Student: How does a binder grip a helical surface where leucine, valine and tyrosine side chains lie among arginines and glutamates? It has to cover the greasy parts without cutting the charges off from water or a partner. The target is an RNA polymerase sigma-70 region 2 domain-containing protein from unclassified Gemmatimonadota, and the binder is a nanobody, numbered sequentially along its chain.

Target sequence: MTQPLTPDACLVERMAAGDRGAGQELAERHRLSVYARVYAMLIDPGAAEQVVVQTFDQAWRSAREFKASAASPLAWLVGIARGLAERRKRWMARSDSPIEPPRS

Starting nanobody: QVQLVESGGGMVQPGGSLRLSCAASGFSLSGSLMHWVRRAPGKGPEWVSTIFDSDGFISYADSVEGRFTISRDNAKNTLYLQMNSLKPEDTALYYCAKVTFTRSGTVTEYWGQGTQVTVSS

Co-folded model of the target and the binder:
Amino acid sequence: MTQPLTPDACLVERMAAGDRGAGQELAERHRLSVYARVYAMLIDPGAAEQVVVQTFDQAWRSAREFKASAASPLAWLVGIARGLAERRKRWMARSDSPIEPPRS
Amino acid sequence: QVQLVESGGGMVQPGGSLRLSCAASGFSLSGSLMHWVRRAPGKGPEWVSTIFDSDGFISYADSVEGRFTISRDNAKNTLYLQMNSLKPEDTALYYCAKVTFTRSGTVTEYWGQGTQVTVSS
């Protein structure tokens, strides 16, 4: 018999209850999906990697606010990531600014 | 032992077509995040397209959308880039790349040797 995967919504509920293992599993399950979408917006591997980290950090902090009736967990994660990527994209567009993103 | 070998490049006139292949070994393309990237003479790398198998995500750079198609054949473990309506600005060395995360959560990319595409009259 194949071992069934814990549903994403179950992982988010456990994250909301403080289970860091559930948060890690959700991240490992979906970080490539999030990265691919963020990369399509930023076209910069380092920037996309940083937004992925920020996405799952924000997901951890806001897990209690997740509403399964409004979105799937993946759609929720992508929504967080898109917002972060849009802010990052605006910052990168100010290339003449004396402020630059952190390197590697 | 990730290995990526690109092929199918060549010389073609503007408006022509080419199909690039990327033979993968040491891992399965199924479930992998793959890019096509190109490097024109005197320029840095330019992302062309992404495919991520597990949720069917495909994306293209604006400069190639509508002209290029990324695809894969899981049975042959081979990634493809169909390039139509080629322009001189598509002249570049084309690479496929595999994207993965390290245990520490950083991104690592594995690259092939590249295949040259030259579009000229």

Tutor: The structures are all models, so every effect on binding is a prediction. Initially, the nanobody's CDR1 and framework cover target Leu32, Ala36 and Tyr39, CDR2 meets target Ser33 and Arg37, and CDR3 lies across target Arg31, Tyr35 and Glu49. Each mutant is compared with the parent sequence, meaning the best design so far.

Student: What does Phe101Val in CDR3 do?

Tutor: It is disfavored by the calculation. The phenylalanine rests against target Arg31, Leu32, Tyr35 and Val52, whereas the mutant has no reliably predicted placement. Valine may be too short to span that patch, and the parent sequence stays.

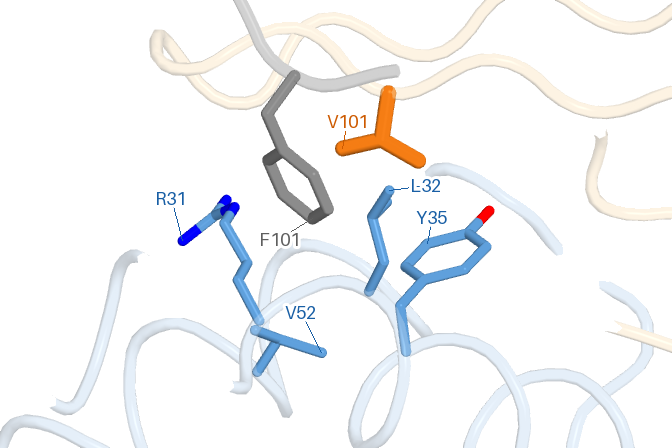
Phe101Val near target Arg31, Leu32, Tyr35 and Val52, with the old side chain gray, the new one orange and target residues blue. Here and below, any dashes link polar atoms that lie close in one sampled model; only those that persist from model to model count as bonds in the text.

Student: And Phe57Met in CDR2 with Glu109Asp in CDR3?

Tutor: That pair is strongly disfavored. Binder Phe57 covers target Ala36 and Arg37, while Glu109 only grazes target Tyr35 and Pro45. Losing the ring is a plausible cause, but the mutant's position is uncertain and neither swap is isolated.

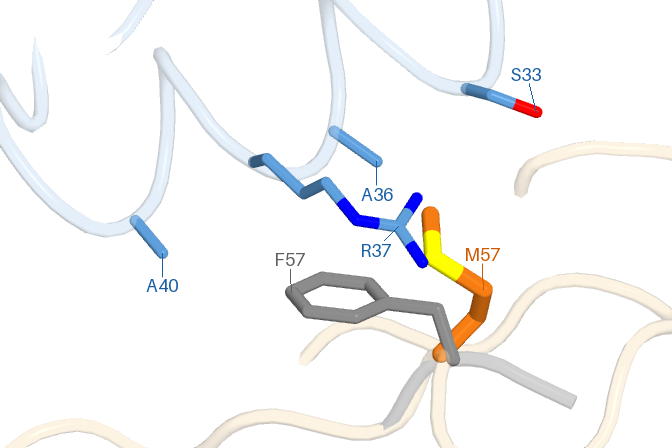
Phe57Met, laid onto the parent's pose, beside target Ser33, Ala36, Arg37 and Ala40.

Student: What about Val107Thr in CDR3?

Tutor: The calculation favors it. Threonine has nearly valine's shape, and it keeps the packing against target Tyr35 and Glu49 and the backbone hydrogen bond to Glu49. Its hydroxyl adds a hydrogen bond to that glutamate, which probably explains the gain. Binder Phe57 also reaches target Ala40. Thr107 joins the parent sequence.

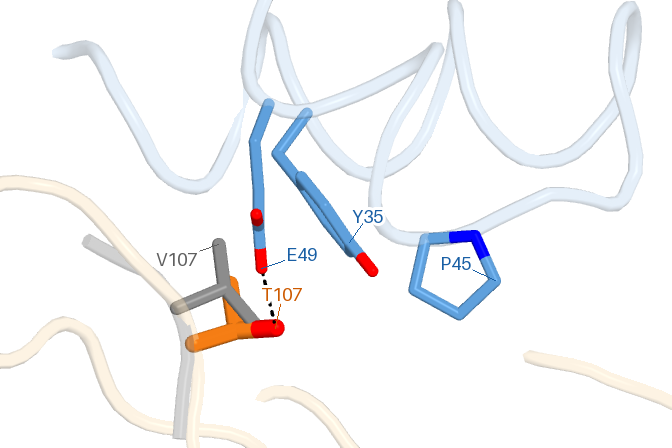
Val107Thr with target Tyr35, Pro45 and Glu49.

Student: How do Phe52Leu in CDR2 and Thr106Arg in CDR3 fare?

Tutor: They are favored, and both carry forward. Leucine preserves the ring's contacts with target Leu32 and Ser33. Arginine lies against target Glu49 as threonine does, but its positive charge adds a salt bridge. That may be the benefit, though the swaps' shares cannot be separated.

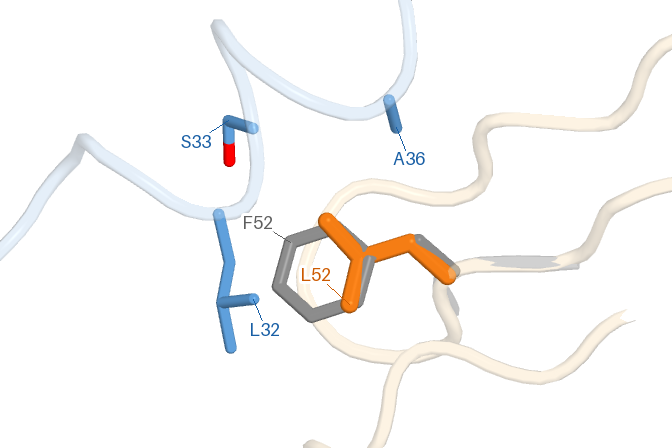
Phe52Leu beside target Leu32, Ser33 and Ala36.

Student: What happens with Phe101Met and Gly105Tyr, both in CDR3?

Tutor: This mutant is favored and becomes the parent sequence. Glycine hardly meets the target, whereas tyrosine spreads over target Arg31, Val52, Val53 and Phe56, plausibly burying more nonpolar surface. Methionine gives up target Leu32, keeps Arg31 and Tyr35, and forms a backbone hydrogen bond to Arg31. Binder Arg103 gains a salt bridge with target Glu28, while binder Phe57 leaves target Ala40 and binder Arg106 largely withdraws from target Glu49. The credit belongs to the pair.

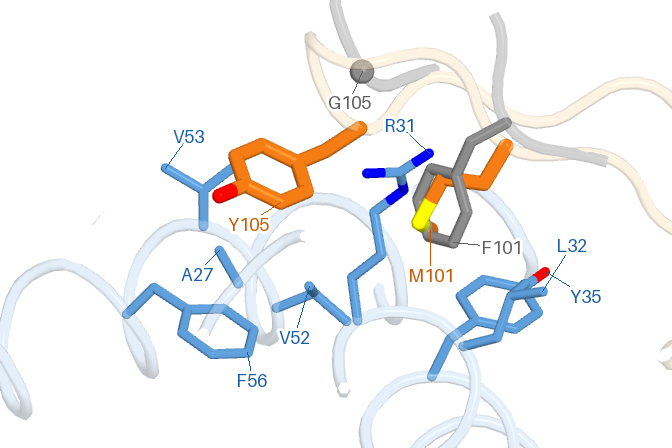
Phe101Met and Gly105Tyr among target Arg31, Tyr35, Val52, Val53 and Phe56.

Student: Does Thr102Arg in CDR3 change anything?

Tutor: The calculation is indifferent, so threonine stays. A glancing contact with target Arg31 becomes a backbone hydrogen bond, but binder Tyr105 loses target Phe56. Those changes may cancel.

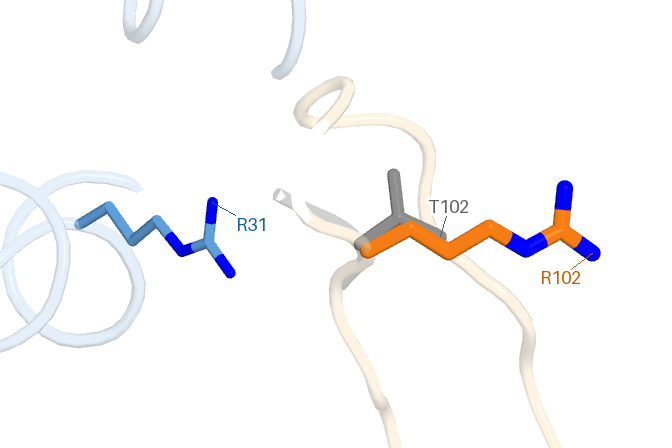
Thr102Arg next to target Arg31.

Student: What of Leu52Pro in CDR2 with Arg106Gly in CDR3?

Tutor: It is heavily disfavored, with no dependable model of the complex. In the parent, Leu52 touches target Leu32 and Ser33, and Arg106 merely brushes target Glu49. Proline restricts the backbone and glycine loosens it, so either could upset a loop.

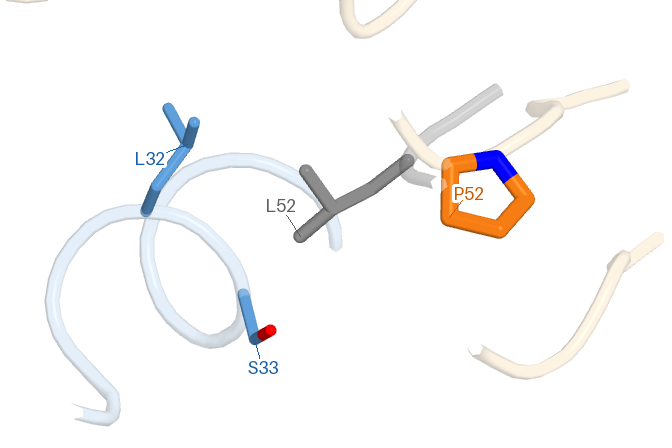
Leu52Pro near target Leu32 and Ser33.

Student: And Met101Ile with Thr107Phe in CDR3?

Tutor: The calculation strongly disfavors them. Phenylalanine adds contacts with target Arg31, Leu32 and Val52 but cannot make threonine's side-chain hydrogen bond to Glu49. Isoleucine trades target Tyr35 for Leu32 and loses the backbone bond to Arg31, and binder Arg103 parts from target Glu28. Extra packing apparently fails to replace these polar links.

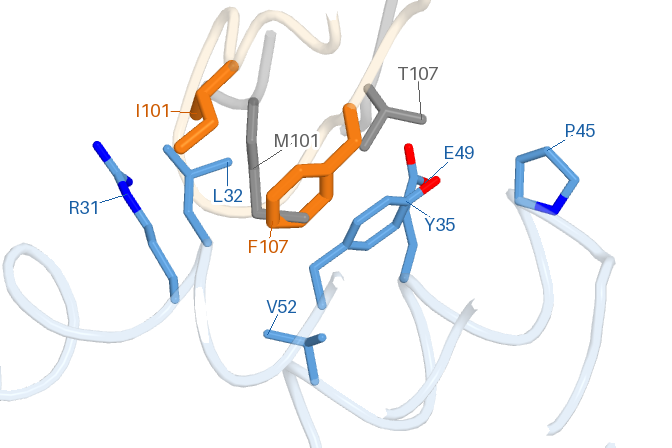
Thr107Phe and Met101Ile among target Arg31, Leu32, Tyr35, Glu49 and Val52.

Student: What about Met101His with Arg106Gly, in the same loop?

Tutor: That is also disfavored by a wide margin. Histidine hydrogen-bonds to target Arg31 and Glu49 but abandons Tyr35, and glycine makes no lasting contact. Binder Tyr105 loses target Arg31 and Val52, and the bridge to target Glu28 breaks. The binder's framework Pro45 and Trp111 pick up target Ile99, seemingly too little to offset the disturbed CDR3.

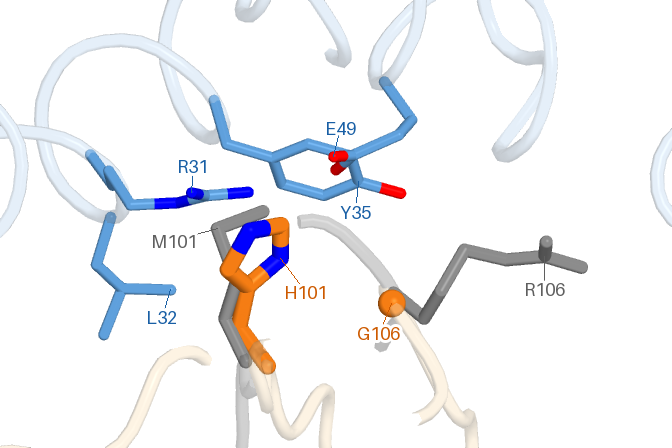
Met101His and Arg106Gly with target Arg31, Leu32, Tyr35 and Glu49.

Student: How does Phe57Asn in CDR2 do alongside Thr107Pro in CDR3?

Tutor: The mutant is sharply disfavored and cannot be placed with confidence. Asparagine removes the ring covering target Ala36 and Arg37. Proline has neither a hydroxyl nor a backbone NH to offer target Glu49. Either loss could matter.

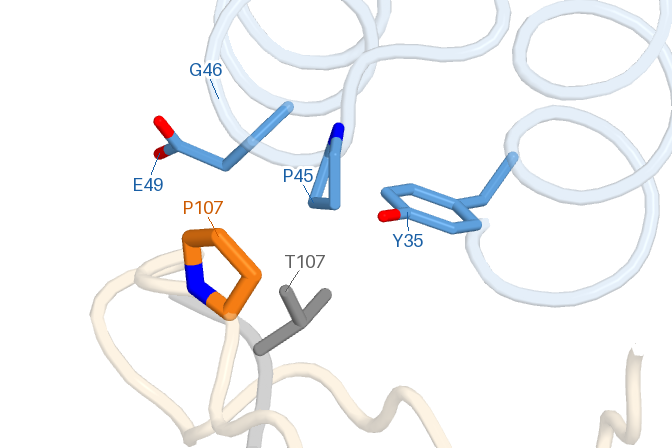
Thr107Pro beside target Tyr35, Pro45, Gly46 and Glu49.

Student: And Val99Thr with Met101Asp in CDR3?

Tutor: They are strongly disfavored. Threonine still meets target Tyr35, but with a hydroxyl in place of a methyl. Aspartate forms a salt bridge with target Arg31 while losing methionine's backbone bond and its contact with Tyr35, and binder Tyr105 slips off target Phe56. Stripping water from these polar groups may cost more than the bridge returns.

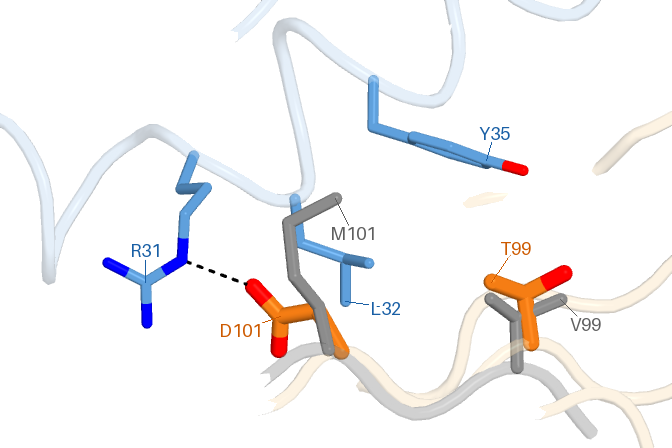
Met101Asp and Val99Thr near target Arg31, Leu32 and Tyr35.

Student: What comes of Leu33Gln in CDR1 with Tyr105Phe in CDR3?

Tutor: The calculation disfavors this pair heavily. Phenylalanine keeps tyrosine's contacts and adds target Ala27, and binder Thr102 gains a backbone bond to target Arg31. Glutamine touches target Leu32, Tyr35 and Ala36 just as leucine does. The contacts alone don't explain the drop, though a polar amide may suit that greasy patch poorly.

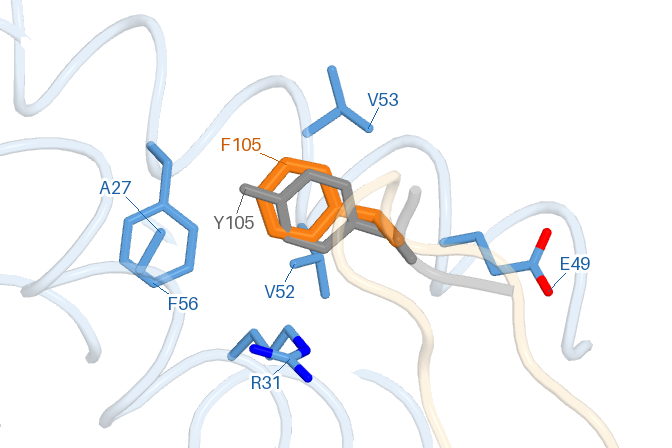
Tyr105Phe among target Ala27, Arg31, Val52, Val53 and Phe56.

Student: What about Arg103Lys in CDR3?

Tutor: It comes out about even, and arginine stays. Both side chains form a salt bridge with target Glu28, so either positive group seems to serve.

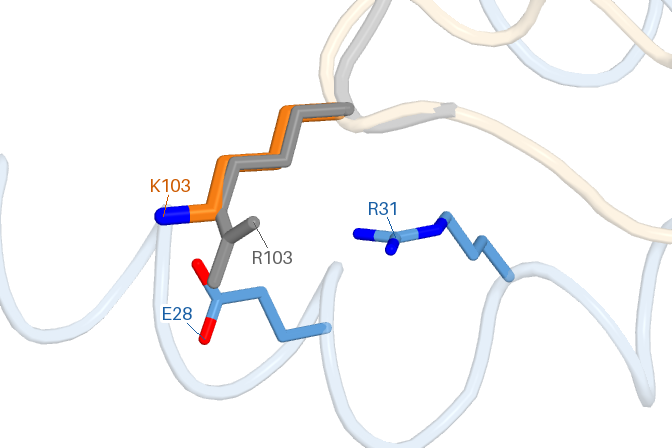
Arg103Lys with target Glu28 and Arg31.

Student: And Leu52Gln in CDR2?

Tutor: It is neither favored nor disfavored, so leucine remains. Glutamine lets go of target Leu32 but hydrogen-bonds to Ser33. Meanwhile binder Met101 reaches target Leu32 and binder Asp55 meets target Leu74, which may compensate.

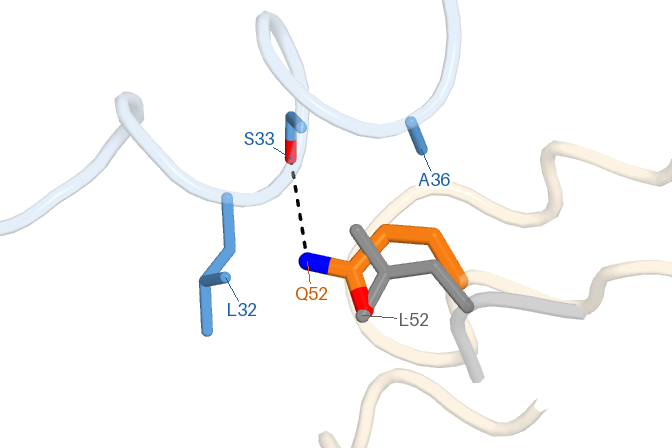
Leu52Gln beside target Leu32, Ser33 and Ala36.

Student: How do Leu33Met in CDR1 and Ser59Leu in CDR2 fare?

Tutor: They are strongly disfavored, for reasons the contacts don't reveal. Methionine keeps leucine's partners, target Leu32, Tyr35 and Ala36, and binder position 59 only skims target Ala40 with either side chain.

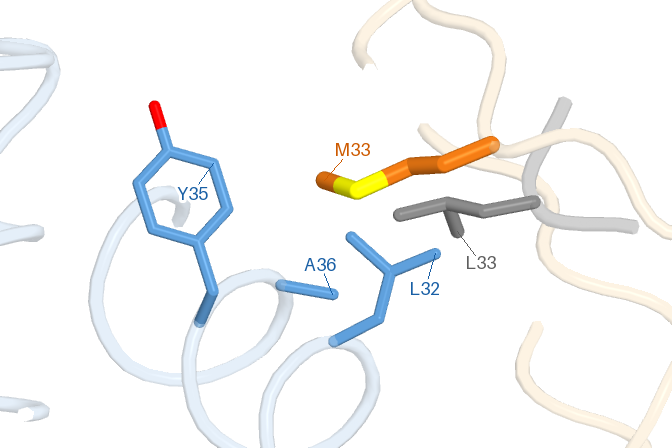
Leu33Met against target Leu32, Tyr35 and Ala36.

Student: What about His35Val in CDR1 with Phe57Met in CDR2?

Tutor: The calculation disfavors that mutant. Histidine leans on target Tyr39, while the smaller valine finds no steady partner. Methionine still covers target Ala36 and Arg37. The lost histidine contact is a likely contributor, though a flexible chain may also substitute imperfectly for the phenyl ring.

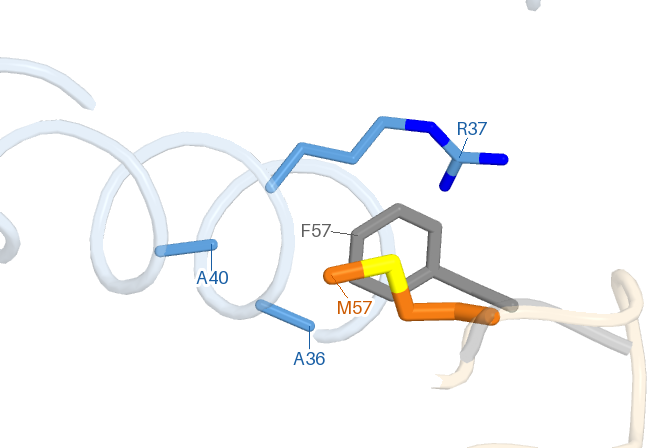
Phe57Met near target Ala36, Arg37 and Ala40.

Student: Suppose Tyr105Phe comes with Leu33Ile in CDR1?

Tutor: The result is essentially level, and neither swap is kept. Isoleucine holds target Leu32, Tyr35 and Ala36, and phenylalanine again adds target Ala27. Binder Phe57 gains target Ala40, and binder Thr102 makes its backbone bond to target Arg31. This mutant differs from the Leu33Gln pair only at position 33, which points to glutamine as the problem there.

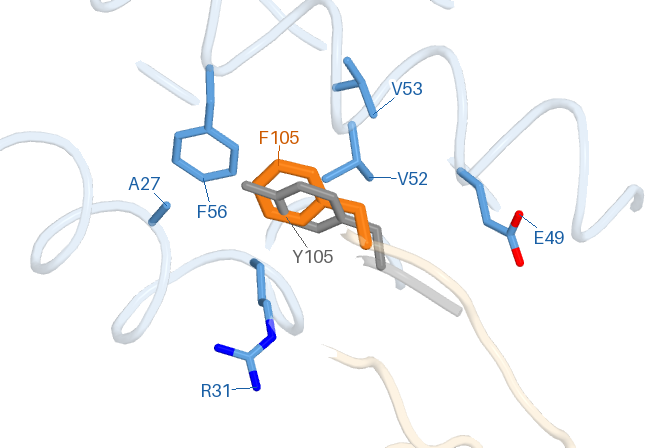
Tyr105Phe with target Ala27, Arg31, Glu49, Val52, Val53 and Phe56.

Student: And Met101Asp by itself in CDR3?

Tutor: It is disfavored. Aspartate bridges to target Arg31 and touches Leu32, and binder Thr102 takes over the backbone bond to Arg31, but methionine's packing on target Tyr35 is gone. Charge pairing seems a poor trade here. The penalty is larger when Val99Thr accompanies it, suggesting that swap carries its own cost.

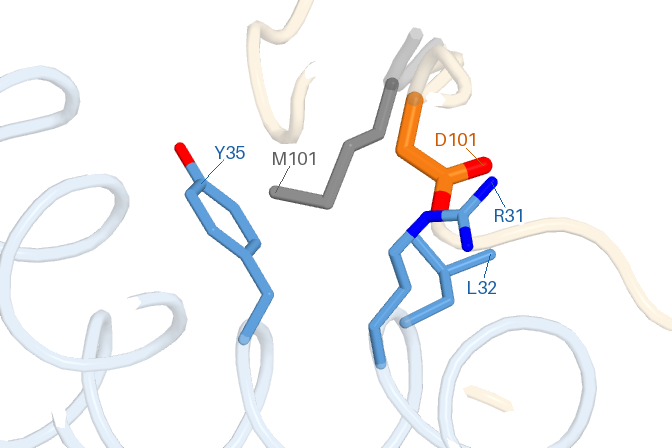
Met101Asp beside target Arg31, Leu32 and Tyr35.

Student: What do Arg103Trp and Glu109Ile in CDR3 do?

Tutor: They leave the prediction about unchanged, so the parent sequence stands. Tryptophan forfeits the bridge to target Glu28 and scarcely reaches Arg31. Position 109 goes from grazing target Pro45 to resting on Ile99, near the target's C-terminus. Binder Val37 and Pro45 also meet that isoleucine, and binder Arg39 pairs with target Glu100, perhaps offsetting the loss.

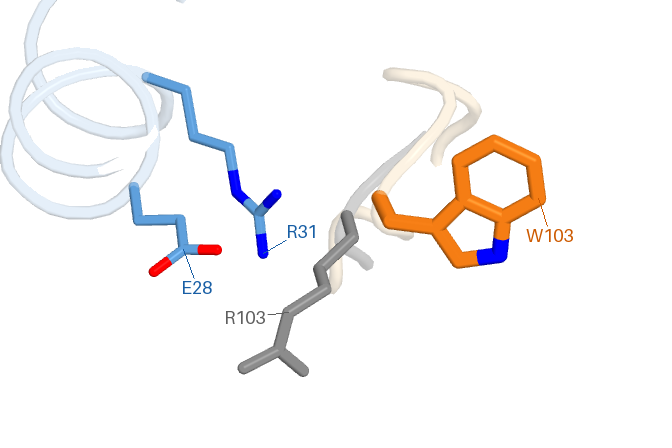
Arg103Trp near target Glu28 and Arg31.

Student: Which design is best overall?

Tutor: The one carrying Phe52Leu, Phe101Met, Gly105Tyr, Thr106Arg and Val107Thr. The calculation strongly favors it over the start, and its interface is confidently predicted.

Final nanobody: QVQLVESGGGMVQPGGSLRLSCAASGFSLSGSLMHWVRRAPGKGPEWVSTILDSDGFISYADSVEGRFTISRDNAKNTLYLQMNSLKPEDTALYYCAKVTMTRSYRTTEYWGQGTQVTVSS

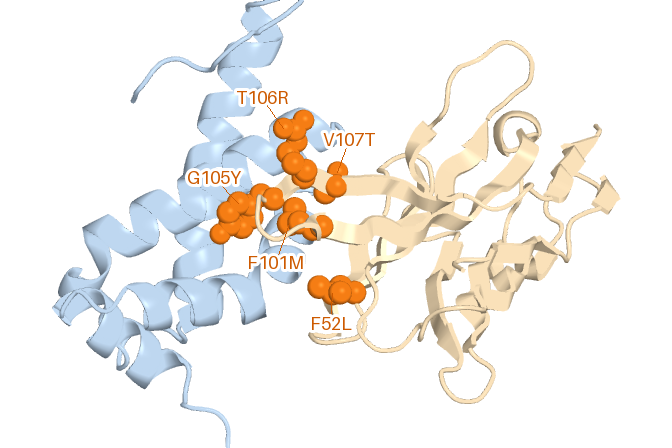
The whole final complex, with the target pale blue, the binder pale orange and side chains that differ from the start as orange spheres.

Student: So what does this target want from a binder?

Tutor: The predictions favor nonpolar cover for its helices, with polar groups placed where they find partners without sacrificing packing. The clearest case is binder Thr107, which rests on target Tyr35 while hydrogen-bonding to Glu49. An aromatic ring at 105 over target Val52, Val53 and Phe56 is favored together with methionine at 101 against target Arg31 and Tyr35. Leucine or isoleucine at 33 and valine at 99 appear to suit the surface around target Tyr35.

The best model also keeps binder His35 and Trp47 on target Tyr39, binder Phe57 on target Ala36 and Arg37, and binder Asp55 paired with target Ser33 and Arg37. There is more freedom at binder positions 102 and 103, and 52 accepts glutamine.

The predictions argue against valine or aspartate at 101, glutamine at 33 and probably threonine at 99. Mutants that introduce loop prolines, put glycine at 106, replace Phe57 or remove the hydroxyl at 107 are also disfavored, though each carries a second swap. On this surface, an added salt bridge or a bigger side chain does not by itself improve predicted binding, so weigh it against the contacts it displaces.